# Fitting an antibody to a Pseudomonas chemotaxis protein

The starting design is an antibody Fv whose two chains, VH and VL, sit across the helices of a Pseudomonas chemotaxis protein. All structures and binding effects described here are computed, not measured.

Target, possibly a single domain: MSNATRNQMAVVLNQLDELRGSVNELFRLELAEVTELTGHQTVDDKQSIAQCFATLEASIVDMEQTLAMLAEATEQRGAV

Starting design: VH: QITLKESGPTLVKPTQTLTLTCTVSGFSVSLYKMHWIRQPPGKALEWLGVIKFFDDKKYNAAFMSRLTITKDNSKNQVVLTMNNMDPVDTATYYCARSASSLYLFDYWGQGTLVTVSS VL: DIQMTQSPSSLSASVGDRVTITCKASQDLILYLAWYQQKPGKAPKLLIYDAFLRHTGVPDRFSGSGYGTDFTFTISSLQPEDIATYFCQQTYKIPLTFGQGTKLEIK

Structure prediction before any mutation:
């Protein structure tokens, strides 16, 4: 495996970490808006939002796992 | 069927090094994030660390100076090494797998009690 | 580090009772809190994640609520097989931290 390939995998992994942080911030913002809607269907809205964000987090993990599979197939090992 | 099993010594003397092995079946440790967690008798669980993809590791700062986590992908094993054991390190030690996020544990081993005493 | 304070430490209730356990965090978790069940001599089992969401196969009688720093776990109608220790975990920041647990017994 080339150094260019190894470096690009590290870039993608760092971008996924940044994306996870952005998703967490979006979750905070969405919940803050729902919490301000008092006296109505706030419980159902929180559950729907939490499910959406659980799916986003699972998608990030799936991308990380796919990169690990790619690296294993190309025999790439070591720190990224 | 997914299983995780911790193995290693159950009695360690102070100052010795502990080595525990988590043997996994039902999934590949190369494709998952694997954690070590312990529970001292009568106390809360303590997270020790994680080994991620590409052997990337994060350790609890309280244990970082004496803790090493490694993978052996060919044996489907995760290994905990902890130096300079003390009686306060007496605990049940667990390995666990992350679920859909880094920090949510969907599968745990049964645990192994390690006693540190003279 | 985020400290998790769980209460009560033990609880005794009758079959059919509603059981409530609380967990407080020293920092805002948003909804990043999980609940586990651990039976004696067995591995922990994930029940609730993201404060509200039931893990696959978890019965409807188990539920969670809360936001920020104050979280609640409820068993709506206690069953004999629910004898266990229950604990919370924050899933927000390393180091991951846990409540000390609530030992639930049935009269």
């Amino acid at each position: 495996m080339s150094n260019a390939t190894r470096n690009q995998m590290a870039v993608v992994l760092n971008q996924l970490d940044e994306l996870r942080g952005s998703v967490n911030e979006l979750f905070r913002l969405e919940l803050a808006e729902v919490t301000e809607l008092t006296g109505h269907q706030t419980v159902d809205d929180k559950q729907s939002i939490a499910q959406c964000f659980a799916t986003l987090e699972a998608s990030i993990v799936d991308m990380e796992q796919t990169l690990a599979m790619l690296a294993e197939a190309t025999e790439q090992r070591g720190a990224v | 069927q997914i299983t995780l099993k911790e193995s290693g010594p159950t009695l360690v003397k102070p100052t010795q090094t502990l080595t525990l092995t988590c043997t996994v079946s039902g999934f590949s440790v190369s494709l998952y994030k694997m954690h070590w967690i312990r529970q001292p008798p009568g106390k809360a669980l303590e997270w020790l660390g994680v080994i991620k993809f590409f052997d990337d590791k994060k350790y609890n700062a309280a244990f970082m100076s004496r803790l090493t986590i490694t993978k052996d992908n060919s044996k489907n094993q995760v290994v905990l090494t902890m130096n300079n054991m003390d009686p306060v390190d007496t605990a049940t030690y667990y390995c666990a797998r992350s679920a859909s996020s880094l920090y949510l544990f969907d599968y745990w081993g049964q645990g192994t009690l390690v006693t540190v005493s003279s | 580090d985020i400290q998790m304070t769980q209460s009560p430490s033990s609880l005794s209730a009758s079959v059919g009772d509603r059981v409530t356990i609380t967990c407080k965090a020293s920092q805002d978790l948003i909804l990043y809190l999980a609940w586990y069940q651990q039976k004696p001599g067995k591995a922990p089992k994930l029940l609730i994640y993201d404060a509200f969401l039931r893990h696959t196969g978890v019965p409807d009688r188990f539920s969670g609520s809360g936001y920020g720093t104050d979280f609640t776990f409820t068993i709506s109608s206690l069953q004999p097989e629910d004898i266990a220790t229950y604990f919370c975990q924050q899933t927000y920041k390393i180091p991951l931290t846990f409540g000390q647990g609530t030992k639930l017994e049935i009269k």

Numbering runs sequentially along each chain. VH Phe53 and Phe54 cover a patch around target Met9, Leu13 and Ala68, while VL Ile30, Leu31 and Tyr32 gather around target Phe27. Each design is built from, and compared with, the best so far, called the template.

## The VH loops and VL CDR2

Problem: What follows from changing VH phenylalanine 53 to tyrosine, phenylalanine 54 to leucine and serine 101 to arginine?

Solution: Predicted affinity increases, and this becomes the template. VH Leu54 keeps target Met9 and Leu13, exchanging Leu67, Ala68 and Ala71 for Ala10. VH Tyr53 trades target Gln65 for Leu13, and VH Arg101 reaches target Ala54. A likely repulsion between VL Asp50 and target Glu57 also disappears. No single substitution can take the credit.

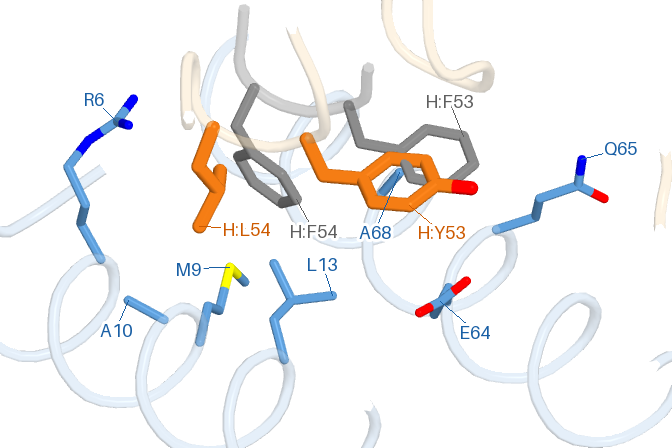
VH phenylalanine 53 to tyrosine and phenylalanine 54 to leucine, old side chains gray and new orange, with target Met9, Leu13 and Ala68 in blue. These views use one predicted model apiece and draw its polar contacts as dashes; the text follows the consensus of the predictions, so the two can differ.

Problem: How do VH leucine 102 to valine and VL leucine 53 to asparagine fare?

Solution: The pair is computed to be favorable and carries forward. The shorter VH Val102 keeps target Arg20 but leaves Glu57, and VL Asn53 has no stable partner. VL Tyr67 and Tyr92 gain target Lys46 and Asn24, respectively, suggesting that the Fv settles differently.

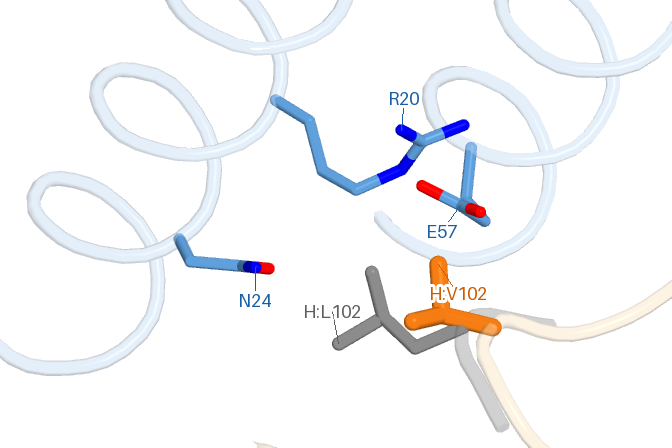
VH leucine 102 to valine, with target Arg20, Asn24 and Glu57.

## VL CDR1 and the VH loops

Problem: What about VL isoleucine 30 to tryptophan with VL leucine 31 to tyrosine?

Solution: This design ranks worse. VL Trp30 rests against target Arg28 and Leu31, and VL Tyr31 against target Leu31, Lys46 and Ala50. Both leave target Phe27, and VL positions 30 and 92 lose target Asn24. The rings may be too bulky to nestle there.

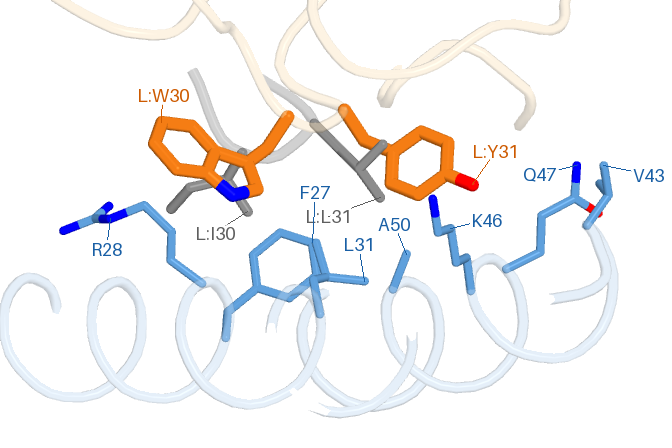
VL isoleucine 30 to tryptophan and leucine 31 to tyrosine, near target Phe27, Arg28 and Lys46.

Problem: What happens on reverting VH leucine 54 to phenylalanine, arginine 101 to serine and valine 102 to leucine?

Solution: Predicted affinity decreases sharply. VH Phe54 regains its old partners but loses target Ala10, while VH Tyr53 slips from target Leu13 and Ala68 toward Gln65, perhaps through crowding. VH Ser101 swaps target Ala54 for Arg20 and a hydrogen bond to Glu57, and VH Leu102 loses target Arg20.

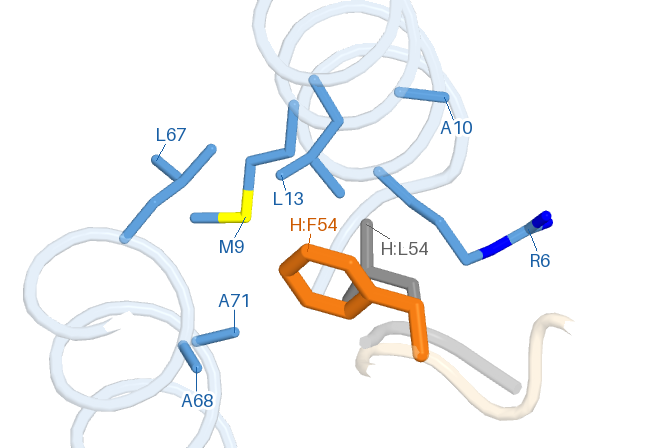
VH leucine 54 to phenylalanine, with target Met9, Ala10, Leu13 and Ala71.

Problem: Does VL leucine 31 to threonine matter?

Solution: It is predicted to be tolerated, without gain, so the template stays. Threonine still meets target Phe27, suggesting that a small branched side chain suffices.

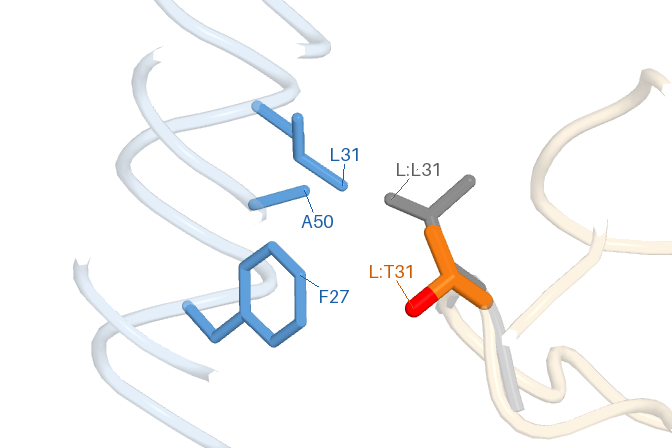
VL leucine 31 to threonine, beside target Phe27 and Leu31.

Problem: What comes of VH leucine 31 to glycine, VH leucine 54 to phenylalanine and VL leucine 29 to isoleucine?

Solution: The combination is predicted to be severely damaging. VH Gly31 loses leucine's packing against target Ala68 and Met69, plus the backbone hydrogen bond to Gln65. VH Phe54 exchanges target Ala10 for Ala71. VL position 29 has no lasting target contact either way.

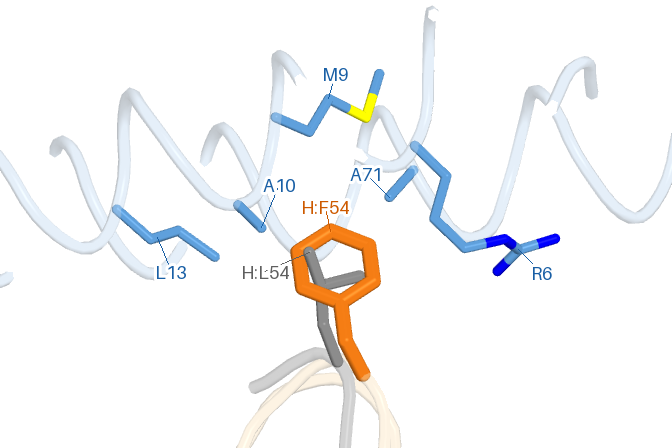
VH leucine 54 to phenylalanine, near target Ala10, Leu13 and Ala71.

Problem: How does VH leucine 54 to tyrosine fare alongside VL tyrosine 32 to leucine?

Solution: The pair is predicted to destabilize the complex. VH Tyr54 also trades target Ala10 for Ala71. Lacking a ring and hydroxyl, VL Leu32 loses target Phe27 and the hydrogen bond to Asn24. VH Asp56 also approaches the like-charged target Asp17.

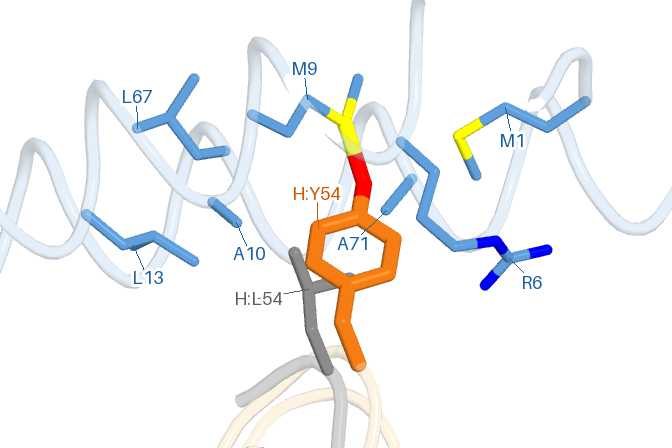
VH leucine 54 to tyrosine, with target Met9, Leu13 and Ala71.

## Around VH CDR3

Problem: What results from VH isoleucine's introduction at one site and two further substitutions: tyrosine 53 to isoleucine, arginine 101 to tryptophan and valine 102 to glutamine, all in VH?

Solution: The set is computed to be unfavorable. VH Ile53 keeps target Ala68 but loses Leu13 and Glu64, probably for lack of reach. VH Trp101 moves from target Ala54 to Glu57, VH Gln102 only grazes target Arg20, and VL Tyr92 leaves target Asn24.

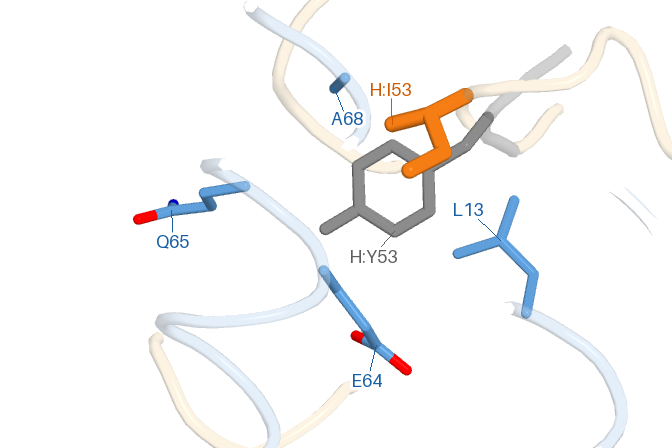
VH tyrosine 53 to isoleucine, with target Leu13, Glu64 and Ala68.

Problem: What do VH serine 100 to methionine and VL isoleucine 30 to aspartate bring?

Solution: Predicted affinity decreases. VH Met100 gains target Glu57, but VL Asp30 gives up target Asn24 and Phe27, touching Arg28 without forming a salt bridge. VL Tyr92 again loses target Asn24. A carboxylate plausibly makes a poor replacement for hydrocarbon beside an aromatic ring.

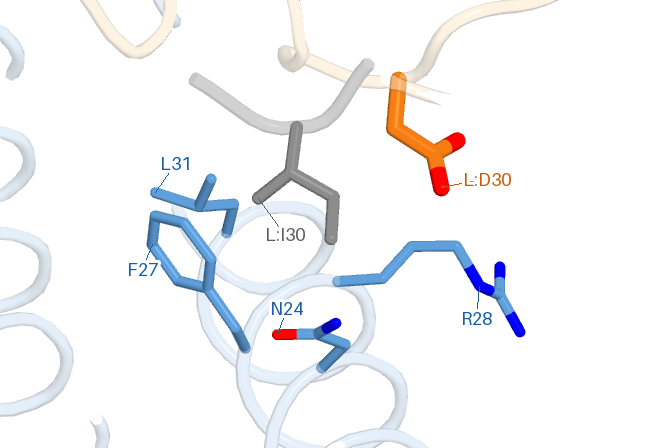
VL isoleucine 30 to aspartate, near target Asn24, Phe27 and Arg28.

Problem: And VH serine 100 to histidine?

Solution: It ranks about the same and is not adopted. Either side chain merely brushes target Val61, so little seems to be at stake.

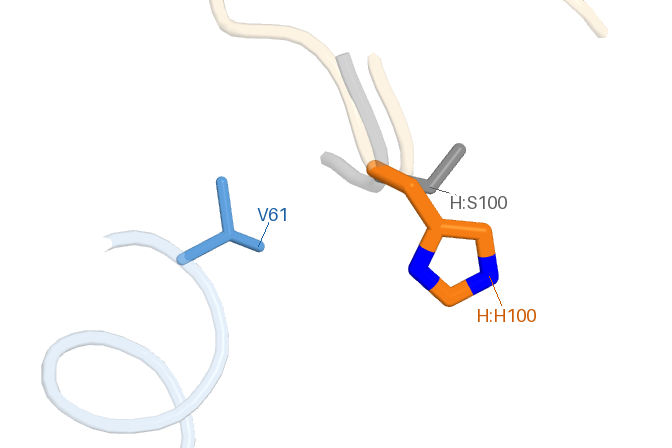
VH serine 100 to histidine, beside target Val61.

## The CDR1 tyrosines

Problem: What is the effect of VL tyrosine 32 to tryptophan?

Solution: It is predicted to be damaging. Tryptophan preserves the packing against target Asn24 and Phe27 and the hydrogen bond to Asn24, so the contacts do not explain the loss.

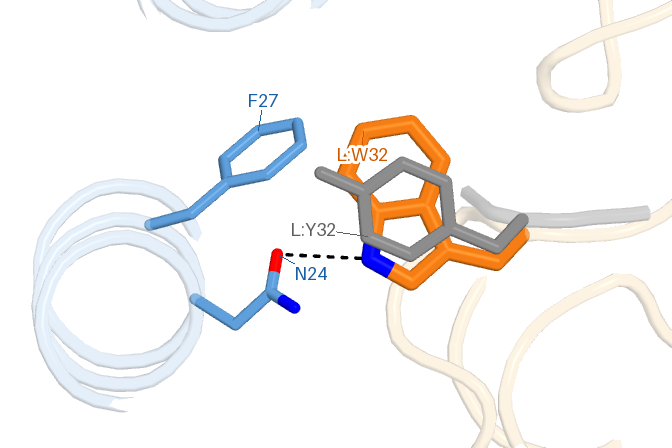
VL tyrosine 32 to tryptophan, with target Asn24 and Phe27.

Problem: On the other chain, how does VH tyrosine 32 to isoleucine compare?

Solution: Predicted affinity is essentially unchanged, and the template stands. Both residues only skim target Gln65. VH Leu31 loses its backbone hydrogen bond to that glutamine, apparently at little cost.

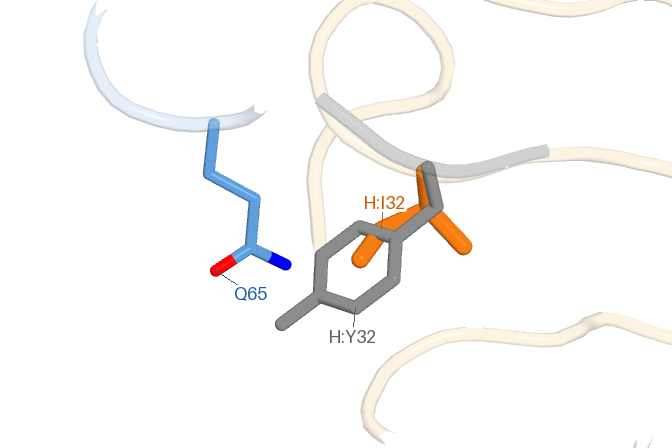
VH tyrosine 32 to isoleucine, beside target Gln65.

## Hydrophobic positions in VH

Problem: Where does VH leucine 54 to tryptophan rank?

Solution: It ranks worse. The indole keeps target Met9 and Leu13 and adds Met1, Arg6 and Ala71, yet loses Ala10, as phenylalanine and tyrosine do. A compact fit seems to matter more here than broad coverage.

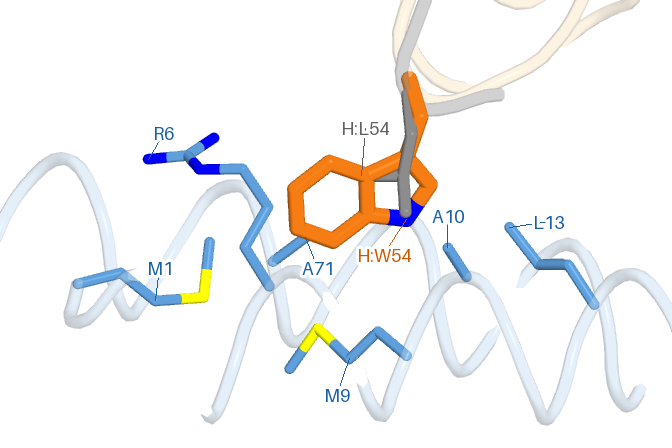
VH leucine 54 to tryptophan, with target Arg6, Met9, Ala10 and Leu13.

Problem: What does VH phenylalanine 105 to leucine do?

Solution: It is predicted to stabilize the complex and joins the template. Neither residue holds a target contact, but the backbone of VH Val102 gains a hydrogen bond to target Glu57. The smaller side chain may act indirectly, by letting the loop shift.

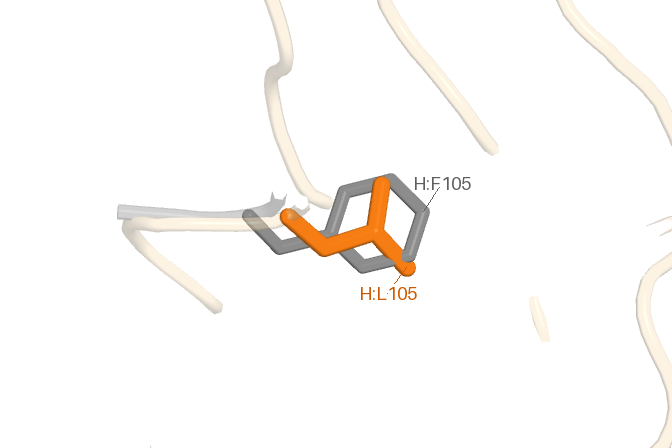
VH phenylalanine 105 to leucine, with no target residue near enough to show.

Problem: How does VH leucine 31 to glycine fare alone?

Solution: Predicted affinity decreases. The backbone hydrogen bond to target Gln65 survives, but packing against Ala68 and Met69 vanishes, suggesting that the hydrophobic side chain is what counts.

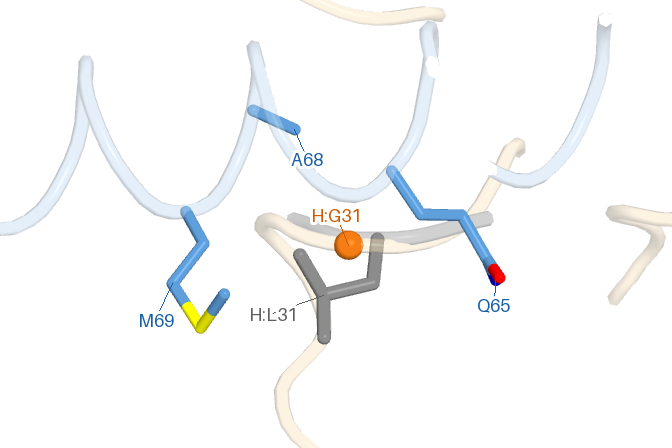
VH leucine 31 to glycine, near target Gln65, Ala68 and Met69.

## The whole interface

The best design combines VH Tyr53, Leu54, Arg101, Val102 and Leu105 with VL Asn53. It ranks far better than the start, and its interface is predicted with moderate confidence.

Final design: VH: QITLKESGPTLVKPTQTLTLTCTVSGFSVSLYKMHWIRQPPGKALEWLGVIKYLDDKKYNAAFMSRLTITKDNSKNQVVLTMNNMDPVDTATYYCARSASRVYLLDYWGQGTLVTVSS VL: DIQMTQSPSSLSASVGDRVTITCKASQDLILYLAWYQQKPGKAPKLLIYDAFNRHTGVPDRFSGSGYGTDFTFTISSLQPEDIATYFCQQTYKIPLTFGQGTKLEIK

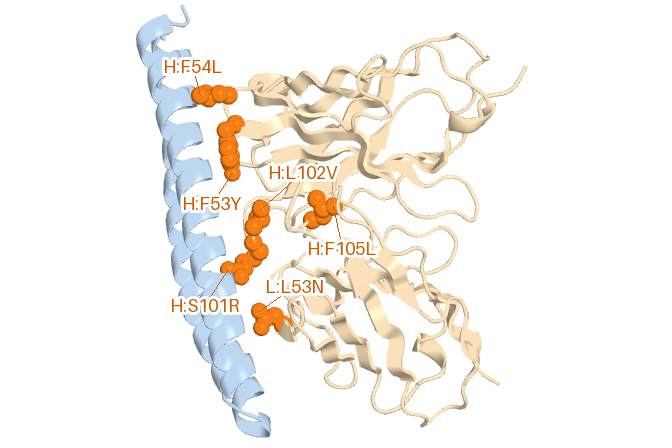
The final complex, target pale blue and binder pale orange, with substituted side chains as orange spheres.

The predictions favor well-fitted packing on two target patches. On the first, they prefer leucine at VH 54 against target Met9, Ala10 and Leu13, tyrosine at VH 53 spanning target Leu13, Glu64 and Ala68, and leucine at VH 31 over target Ala68 and Met69. On the second, around target Asn24 and Phe27, they favor VL Ile30 and the hydrogen-bonding VL Tyr32, with leucine or threonine at VL 31. Between the patches, VH Arg101 and Val102 offer backbone hydrogen bonds to target Glu57, apparently helped by VH Leu105. The preferences at VH 53, 101 and 102 and VL 30 rest only on combined substitutions.

The predictions argue against aromatic rings at VH 54, glycine at VH 31 and tryptophan at VL 32, and more tentatively against bulky or charged residues that draw VL CDR1 away from target Phe27.